A phenylalanine on a loop is the only aromatic residue at this site on a MoaD/ThiS family protein from a Candidatus Bathyarchaeota archaeon. The site also offers aliphatic side chains, arginines and a glycine-rich tail.

Target sequence: MEIKVRYFTTLRELAQCVEEEFKLEDDICLEDLIEIIVSKYGDEARRYLYTDENQRIIDPSVRFLINGKDSKVIQGLKTKLKDGDTIAIIPPIGGG

The starting design is an 81-residue helical minibinder: SEMEPIYEGIDKVFDDQEKVHRMKKNGHSKKEIRKLLKEIIKLNEEVQKLLEEHSGDVLTDLKQLLQIMEKILKELLKEMD

Structure prediction before any mutation:
Amino acid sequence: MEIKVRYFTTLRELAQCVEEEFKLEDDICLEDLIEIIVSKYGDEARRYLYTDENQRIIDPSVRFLINGKDSKVIQGLKTKLKDGDTIAIIPPIGGG
Amino acid sequence: SEMEPIYEGIDKVFDDQEKVHRMKKNGHSKKEIRKLLKEIIKLNEEVQKLLEEHSGDVLTDLKQLLQIMEKILKELLKEMD
Repeated sequence: MEIKVRYFTTLRELAQCVEEEFKLEDDICLEDLIEIIVSKYGDEARRYLYTDENQRIIDPSVRFLINGKDSKVIQGLKTKLKDGDTIAIIPPIGGG
Repeated sequence: SEMEPIYEGIDKVFDDQEKVHRMKKNGHSKKEIRKLLKEIIKLNEEVQKLLEEHSGDVLTDLKQLLQIMEKILKELLKEMD
């Protein structure tokens, strides 16, 4: 299946693109896609998307929209992806 | 696509918010920071207006996001008094 990922701010700079296509196997979920992205862009993407030093918990302040709908109101990180889905990774709101 | 102008607006709002934080760190004047914050608030309102032209569940989730951003920007503006 083909998935598009839309990047904003820091992730856009790390990926050096606004939008990227991924060709993926069927039956993968949002969590799998996030790990693929982190594996591609390295430790800076990991620090951005995860909350702890062991990097086991995806930051709940980062929003993942699937076709514009917040994944948390679907099945969260376990939401299965479909061919043609667009995933927008929305940065945390607010600053330090 | 029809969502593209909305996503472009969101991207600009977040970029400019990060610029505000850099300006505060670098000691820019409160007057300069207030001016940028007012511009970001106006842009955020324009993106909310674009969202109102769309229907369905997408509108609700993104609308909440932009309302939270609006609240935070207005609080930052108050801090610059």

All structures and effects on binding here are computed predictions, not measurements. Each round edits the current lead, and only edits that improve on it are carried forward.

## Round 1: Asp11

Q: Weaker or stronger: the binder with Asp11 to Leu?

A: Weaker, by prediction. On helix 1, Asp11 touches target Phe8, hydrogen-bonds to the Thr9 backbone and forms a salt bridge with Arg12. Leucine can make neither polar link, which may be why the variant has no reliable placement.

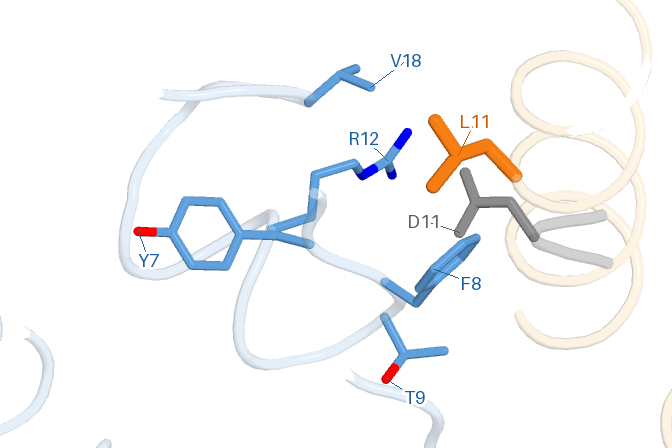
Asp11 to Leu, with the old side chain gray, the new one orange, and target residues including Phe8, Thr9 and Arg12 blue. These views use one predicted model apiece and draw its polar contacts as dashes; a bond that most other predictions lack is treated as absent in the text.

## Round 2: Met69

Q: Is the Met69 to Ile variant predicted to bind more strongly?

A: No, it appears to bind more weakly. Met69, on helix 3, rests against target Ile93. A shorter, branched side chain may reach it poorly, though the new arrangement is too uncertain to tell.

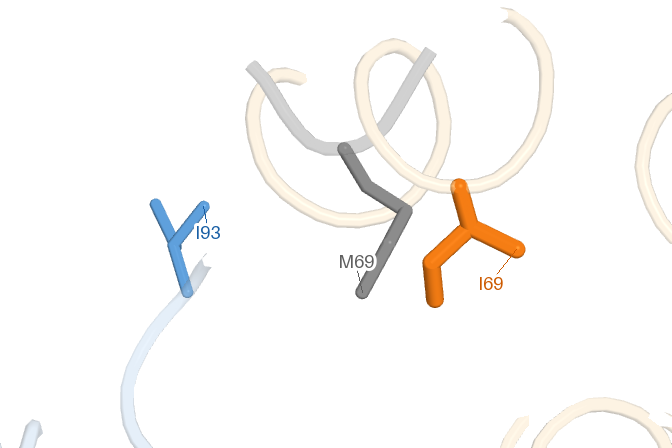
Met69 to Ile beside target Ile93.

## Round 3: Leu62

Q: Is the binder expected to be worse after Leu62 to Gln?

A: Yes, predicted binding is worse. Leu62, on helix 3, meets Leu65 on a target strand. The variant cannot be placed reliably, and a polar amide probably suits that greasy spot badly.

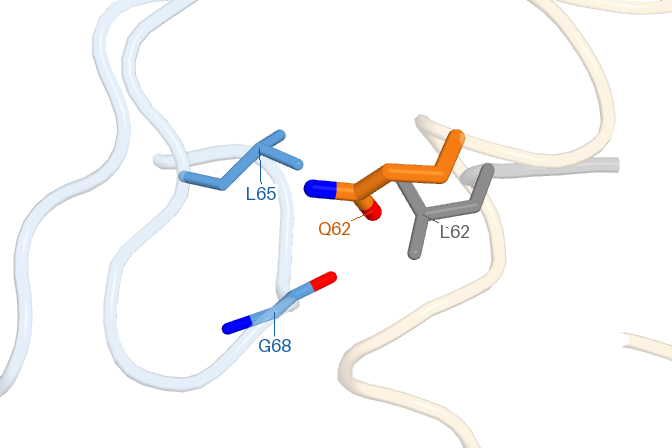
Leu62 to Gln, overlaid on the earlier pose, near target Leu65 and Gly68.

## Round 4: Leu62

Q: Does Leu62 to Tyr weaken or strengthen modelled binding?

A: It weakens it. No dependable arrangement replaces the leucine's contact with target Leu65. Tyrosine offers plenty of nonpolar surface, so its bulk or hydroxyl may be the trouble.

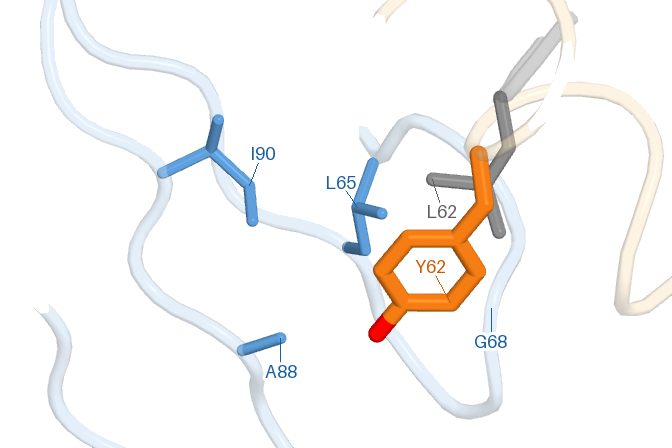
Leu62 to Tyr among target Leu65, Gly68, Ala88 and Ile90.

## Round 5: Phe14 and Ile72

Q: Is Phe14 to Met with Ile72 to Val predicted to bind more strongly?

A: No, it appears weaker. Phe14, on helix 1, lies against target Thr9, Ile90, Pro91 and Ile93, and Ile72 reaches that same Ile93 from helix 3. Both edits trim nonpolar surface, but the variant's placement is doubtful and neither can be blamed alone.

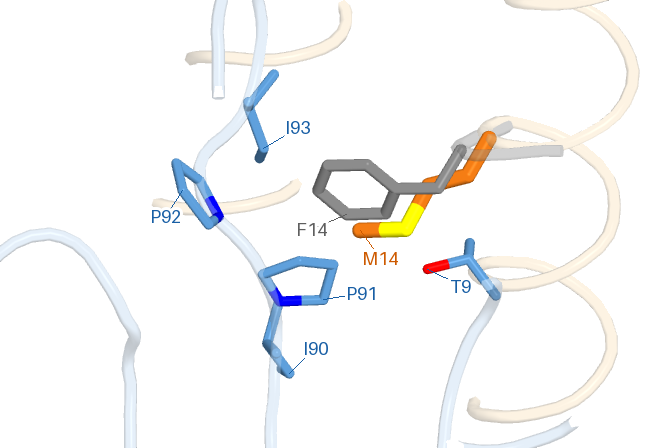
Phe14 to Met near target Thr9, Ile90, Pro91 and Ile93.

## Round 6: Glu8 and Asp11

Q: Is the binder worse after Glu8 to Arg and Asp11 to Asn?

A: Yes, it is predicted to bind worse. Glu8 only grazes target Arg6, while Asp11 pairs with target Arg12. The new contacts are unresolved, but removing two acids and adding a positive charge plausibly works against those arginines.

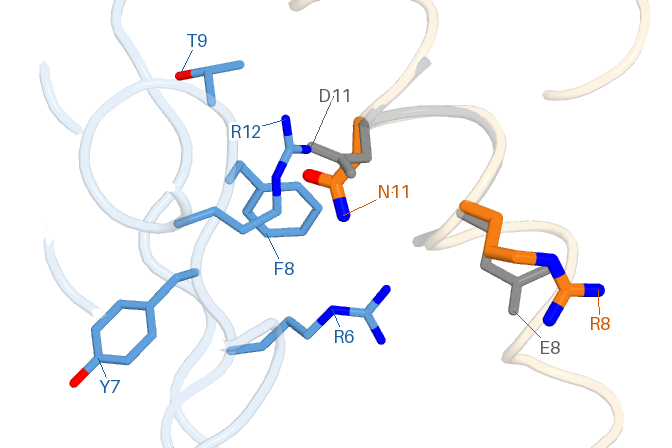
Glu8 to Arg and Asp11 to Asn, overlaid on the earlier pose, near target Arg6, Phe8 and Arg12.

## Round 7: Tyr7

Q: Weaker or stronger: the binder with Tyr7 to Trp?

A: Stronger, as computed, and this becomes the current lead. On helix 1, both rings contact target Arg6, Phe8 and Ala88, and the broader indole may cover them better. Binder Asp61 gains target Lys69, and Glu4 no longer sits near the like-charged target Glu19. Binder Phe14 and Val58 lose target Thr9 and Gly68, respectively.

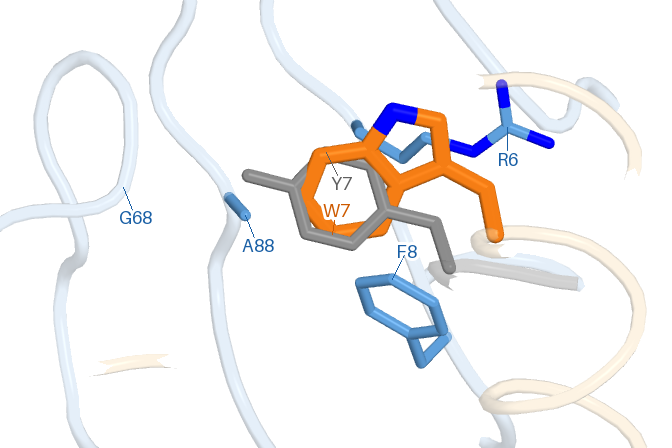
Tyr7 to Trp near target Arg6, Phe8 and Ala88.

## Round 8: Phe14

Q: Is the Phe14 to Ala variant predicted to bind more strongly?

A: No, it appears far weaker. A methyl group replaces the ring that spans target Ile90, Pro91 and Ile93. No convincing complex emerges, suggesting that the ring is an anchor.

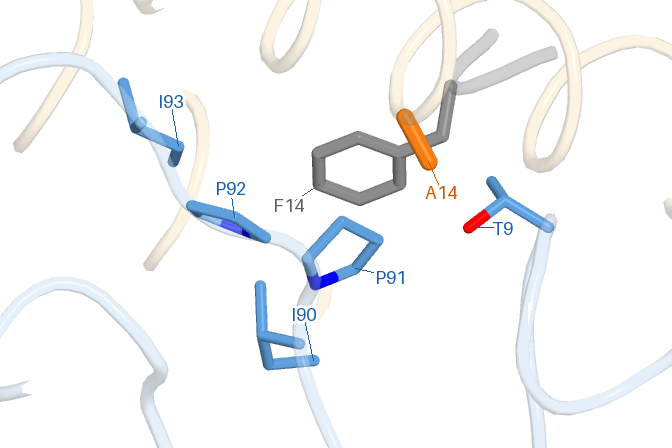
Phe14 to Ala near target Ile90, Pro91 and Ile93.

## Round 9: Glu4 and Glu8

Q: Do Glu4 to Leu and Glu8 to Tyr make a worse binder than the current lead?

A: Yes, predicted binding falls. Glu4's salt bridge to target Arg6 disappears, and neither new side chain finds a steady partner. Other contacts shift too, so the lost charge pairing is only one plausible cause.

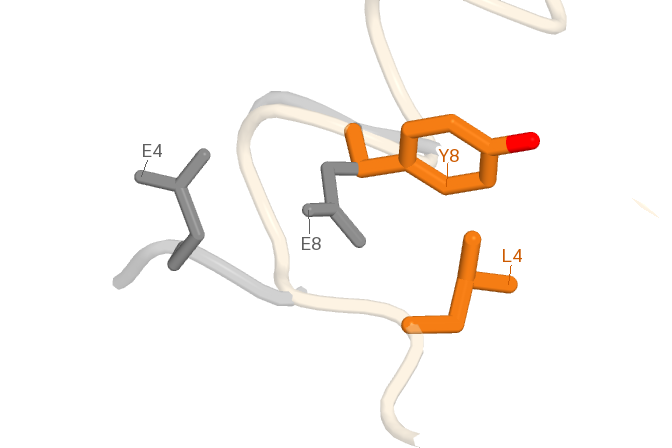
Glu4 to Leu and Glu8 to Tyr, with the old binder overlaid on the new pose and no target residue close enough to draw.

## Round 10: Phe14

Q: Weaker or stronger with Phe14 to His?

A: Far weaker, by prediction. Histidine keeps a ring, but a smaller, more polar one, probably ill suited to target Ile90, Pro91 and Ile93. Where this variant would sit is unclear.

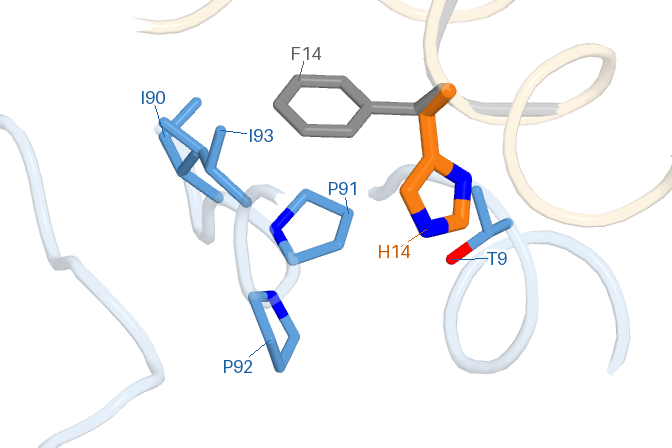
Phe14 to His, overlaid on the earlier pose, near target Ile90, Pro91 and Ile93.

## Round 11: Asp61

Q: Is the Asp61 to Leu variant expected to bind more strongly?

A: No, it appears weaker. Asp61, on helix 3, touches target Lys69 and Asp70 and hydrogen-bonds to the latter's backbone. Leucine contacts target Arg63, Leu65 and Asp70 but cannot make that bond. Among other shifts, binder Leu65 and Ile72 lose target Ile90 and Ile93, respectively. The new packing apparently fails to compensate.

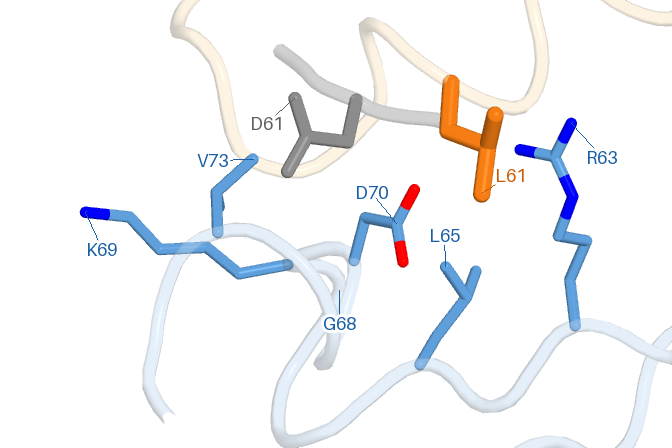
Asp61 to Leu among target Arg63, Leu65, Lys69 and Asp70.

## Round 12: Asp11 and Phe14

Q: Is the binder worse after Asp11 to Asn and Phe14 to Lys?

A: Yes, modelled binding is far worse. The pair removes the charge that engages target Arg12 and puts a charge where the ring meets target Ile90, Pro91 and Ile93. Either could explain why no trustworthy fit is found.

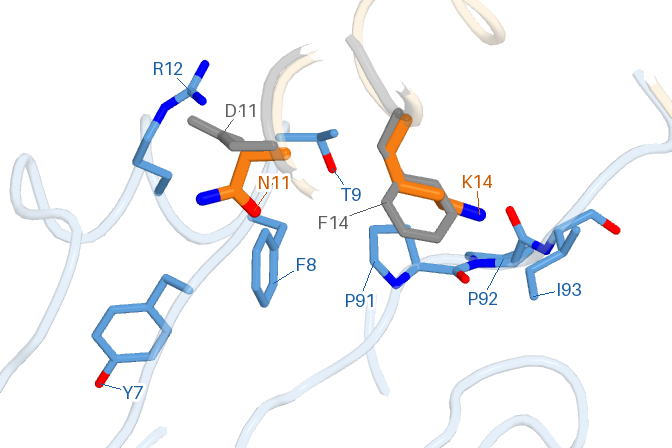
Asp11 to Asn and Phe14 to Lys, overlaid on the earlier pose, near target Phe8, Arg12, Pro91 and Ile93.

## Round 13: Phe14

Q: Weaker or stronger with Phe14 to Met alone?

A: Weaker, as computed. Methionine keeps target Ile90 and Pro91 and adds Phe8, but loses Ile93. It costs less than alanine or histidine, suggesting that nonpolar bulk does part of the ring's job.

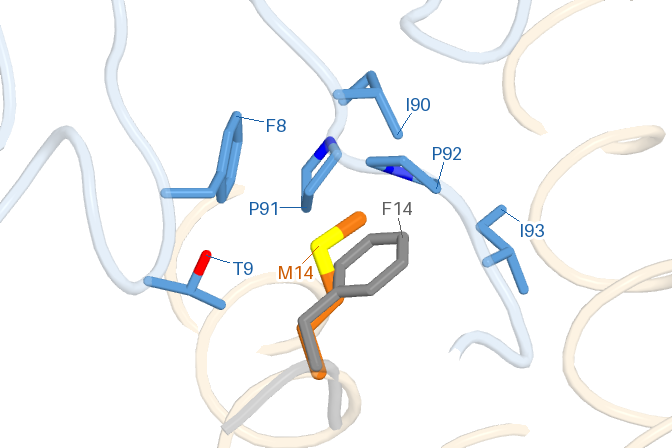
Phe14 to Met among target Phe8, Ile90, Pro91 and Ile93.

## Round 14: Glu18 and Leu65

Q: Is the binder with Glu18 to Gln and Leu65 to Ile predicted to bind more strongly?

A: Yes, it appears stronger, and both edits are kept. Gln18, on helix 1, touches target Thr9 as the glutamate does. On helix 3, Ile65 keeps target Ile90 and trades Ile93 for the target's Arg63 and Leu65. That strand packing may help, but the two edits' effects cannot be separated.

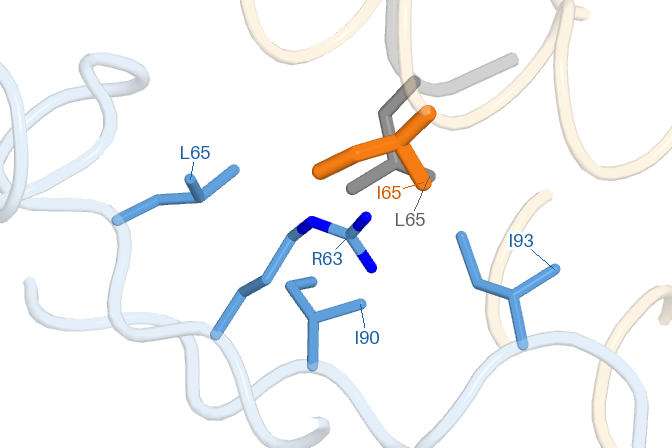
Binder Leu65 to Ile among target Arg63, Leu65, Ile90 and Ile93.

## Round 15: Leu62

Q: On this new lead, does Leu62 to Gln make a worse binder?

A: Yes, it is predicted to bind far worse. Leu62 still leans on target Leu65, and glutamine again leaves the docking uncertain, consistent with a preference for nonpolar side chains here.

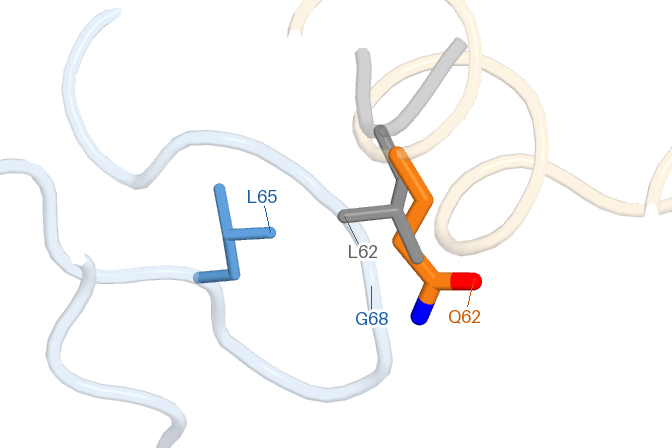
Leu62 to Gln, overlaid on the earlier pose, beside target Leu65 and Gly68.

## Round 16: Asp15

Q: Weaker or stronger: the binder with Asp15 to Arg?

A: Stronger, by prediction, so the edit stays. On helix 1, Asp15's salt bridge to target Arg12 gives way to arginine packing against target Thr9. Binder Glu8 now pairs with target Arg6 and Arg12, which may more than repay the loss.

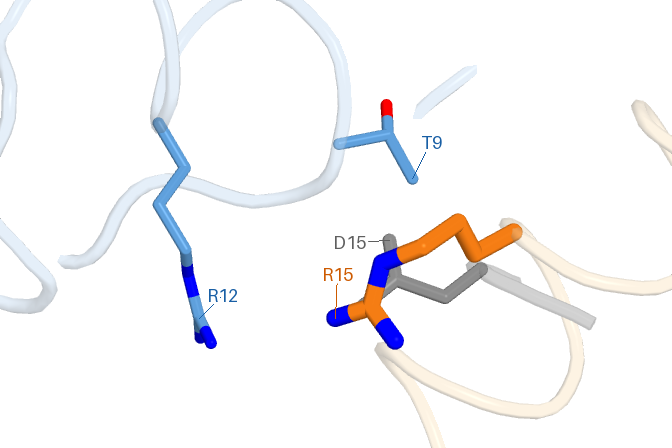
Asp15 to Arg beside target Thr9 and Arg12.

## Round 17: Leu62 and Ile68

Q: Is Leu62 to Val with Ile68 to Gln predicted to bind more strongly?

A: Yes, it appears stronger, and both edits are kept. Val62 touches target Gly68 instead of Leu65, which binder Trp7 now reaches. On helix 3, position 68 exchanges packing against target Ile93 for a hydrogen bond to target Arg63. Either edit, or both, could supply the gain.

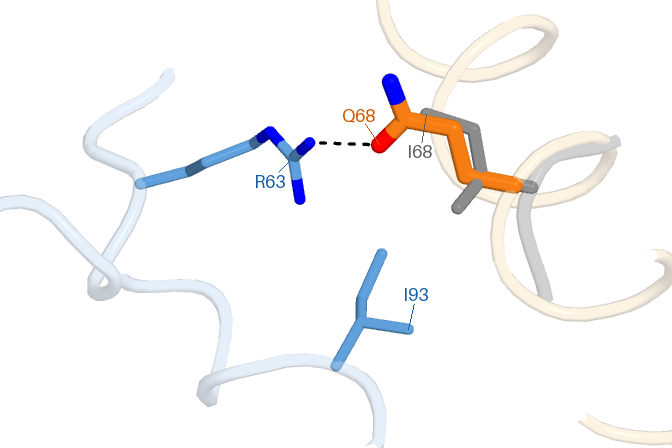
Ile68 to Gln near target Arg63 and Ile93.

## What the predictions favor

Round 17 gives the best design, predicted to bind far better than the start. It carries Tyr7 to Trp, Asp15 to Arg, Glu18 to Gln, Leu62 to Val, Leu65 to Ile and Ile68 to Gln.

Final sequence: SEMEPIWEGIDKVFRDQQKVHRMKKNGHSKKEIRKLLKEIIKLNEEVQKLLEEHSGDVLTDVKQILQQMEKILKELLKEMD

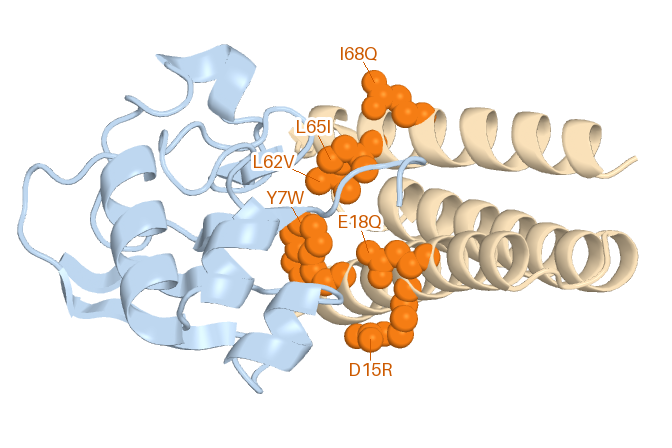
The final complex, with the target pale blue, the binder pale orange and side chains that differ from the start as orange spheres.

On helix 1, the predictions favor tryptophan at position 7 over target Arg6, Phe8 and Ala88, and phenylalanine at 14 against target Ile90, Pro91 and Ile93. Aspartate at 11 and glutamates at 4 and 8 complement the target's Arg6 and Arg12. Yet position 15 does better with arginine than aspartate, despite lying near target Arg12.

On helix 3, they favor aspartate at 61 for the target's Asp70 backbone, modest aliphatic side chains at 62 and 65, and methionine at 69 alongside isoleucine at 72 against target Ile93. Binder glutamines at 18 and 68 hydrogen-bond to target Thr9 and Arg63, though neither is tested alone.

The predictions argue against glutamine or tyrosine at 62, isoleucine at 69, and leucine in place of the hydrogen-bonding aspartates at 11 and 61. Above all, they disfavor a small or polar side chain at 14.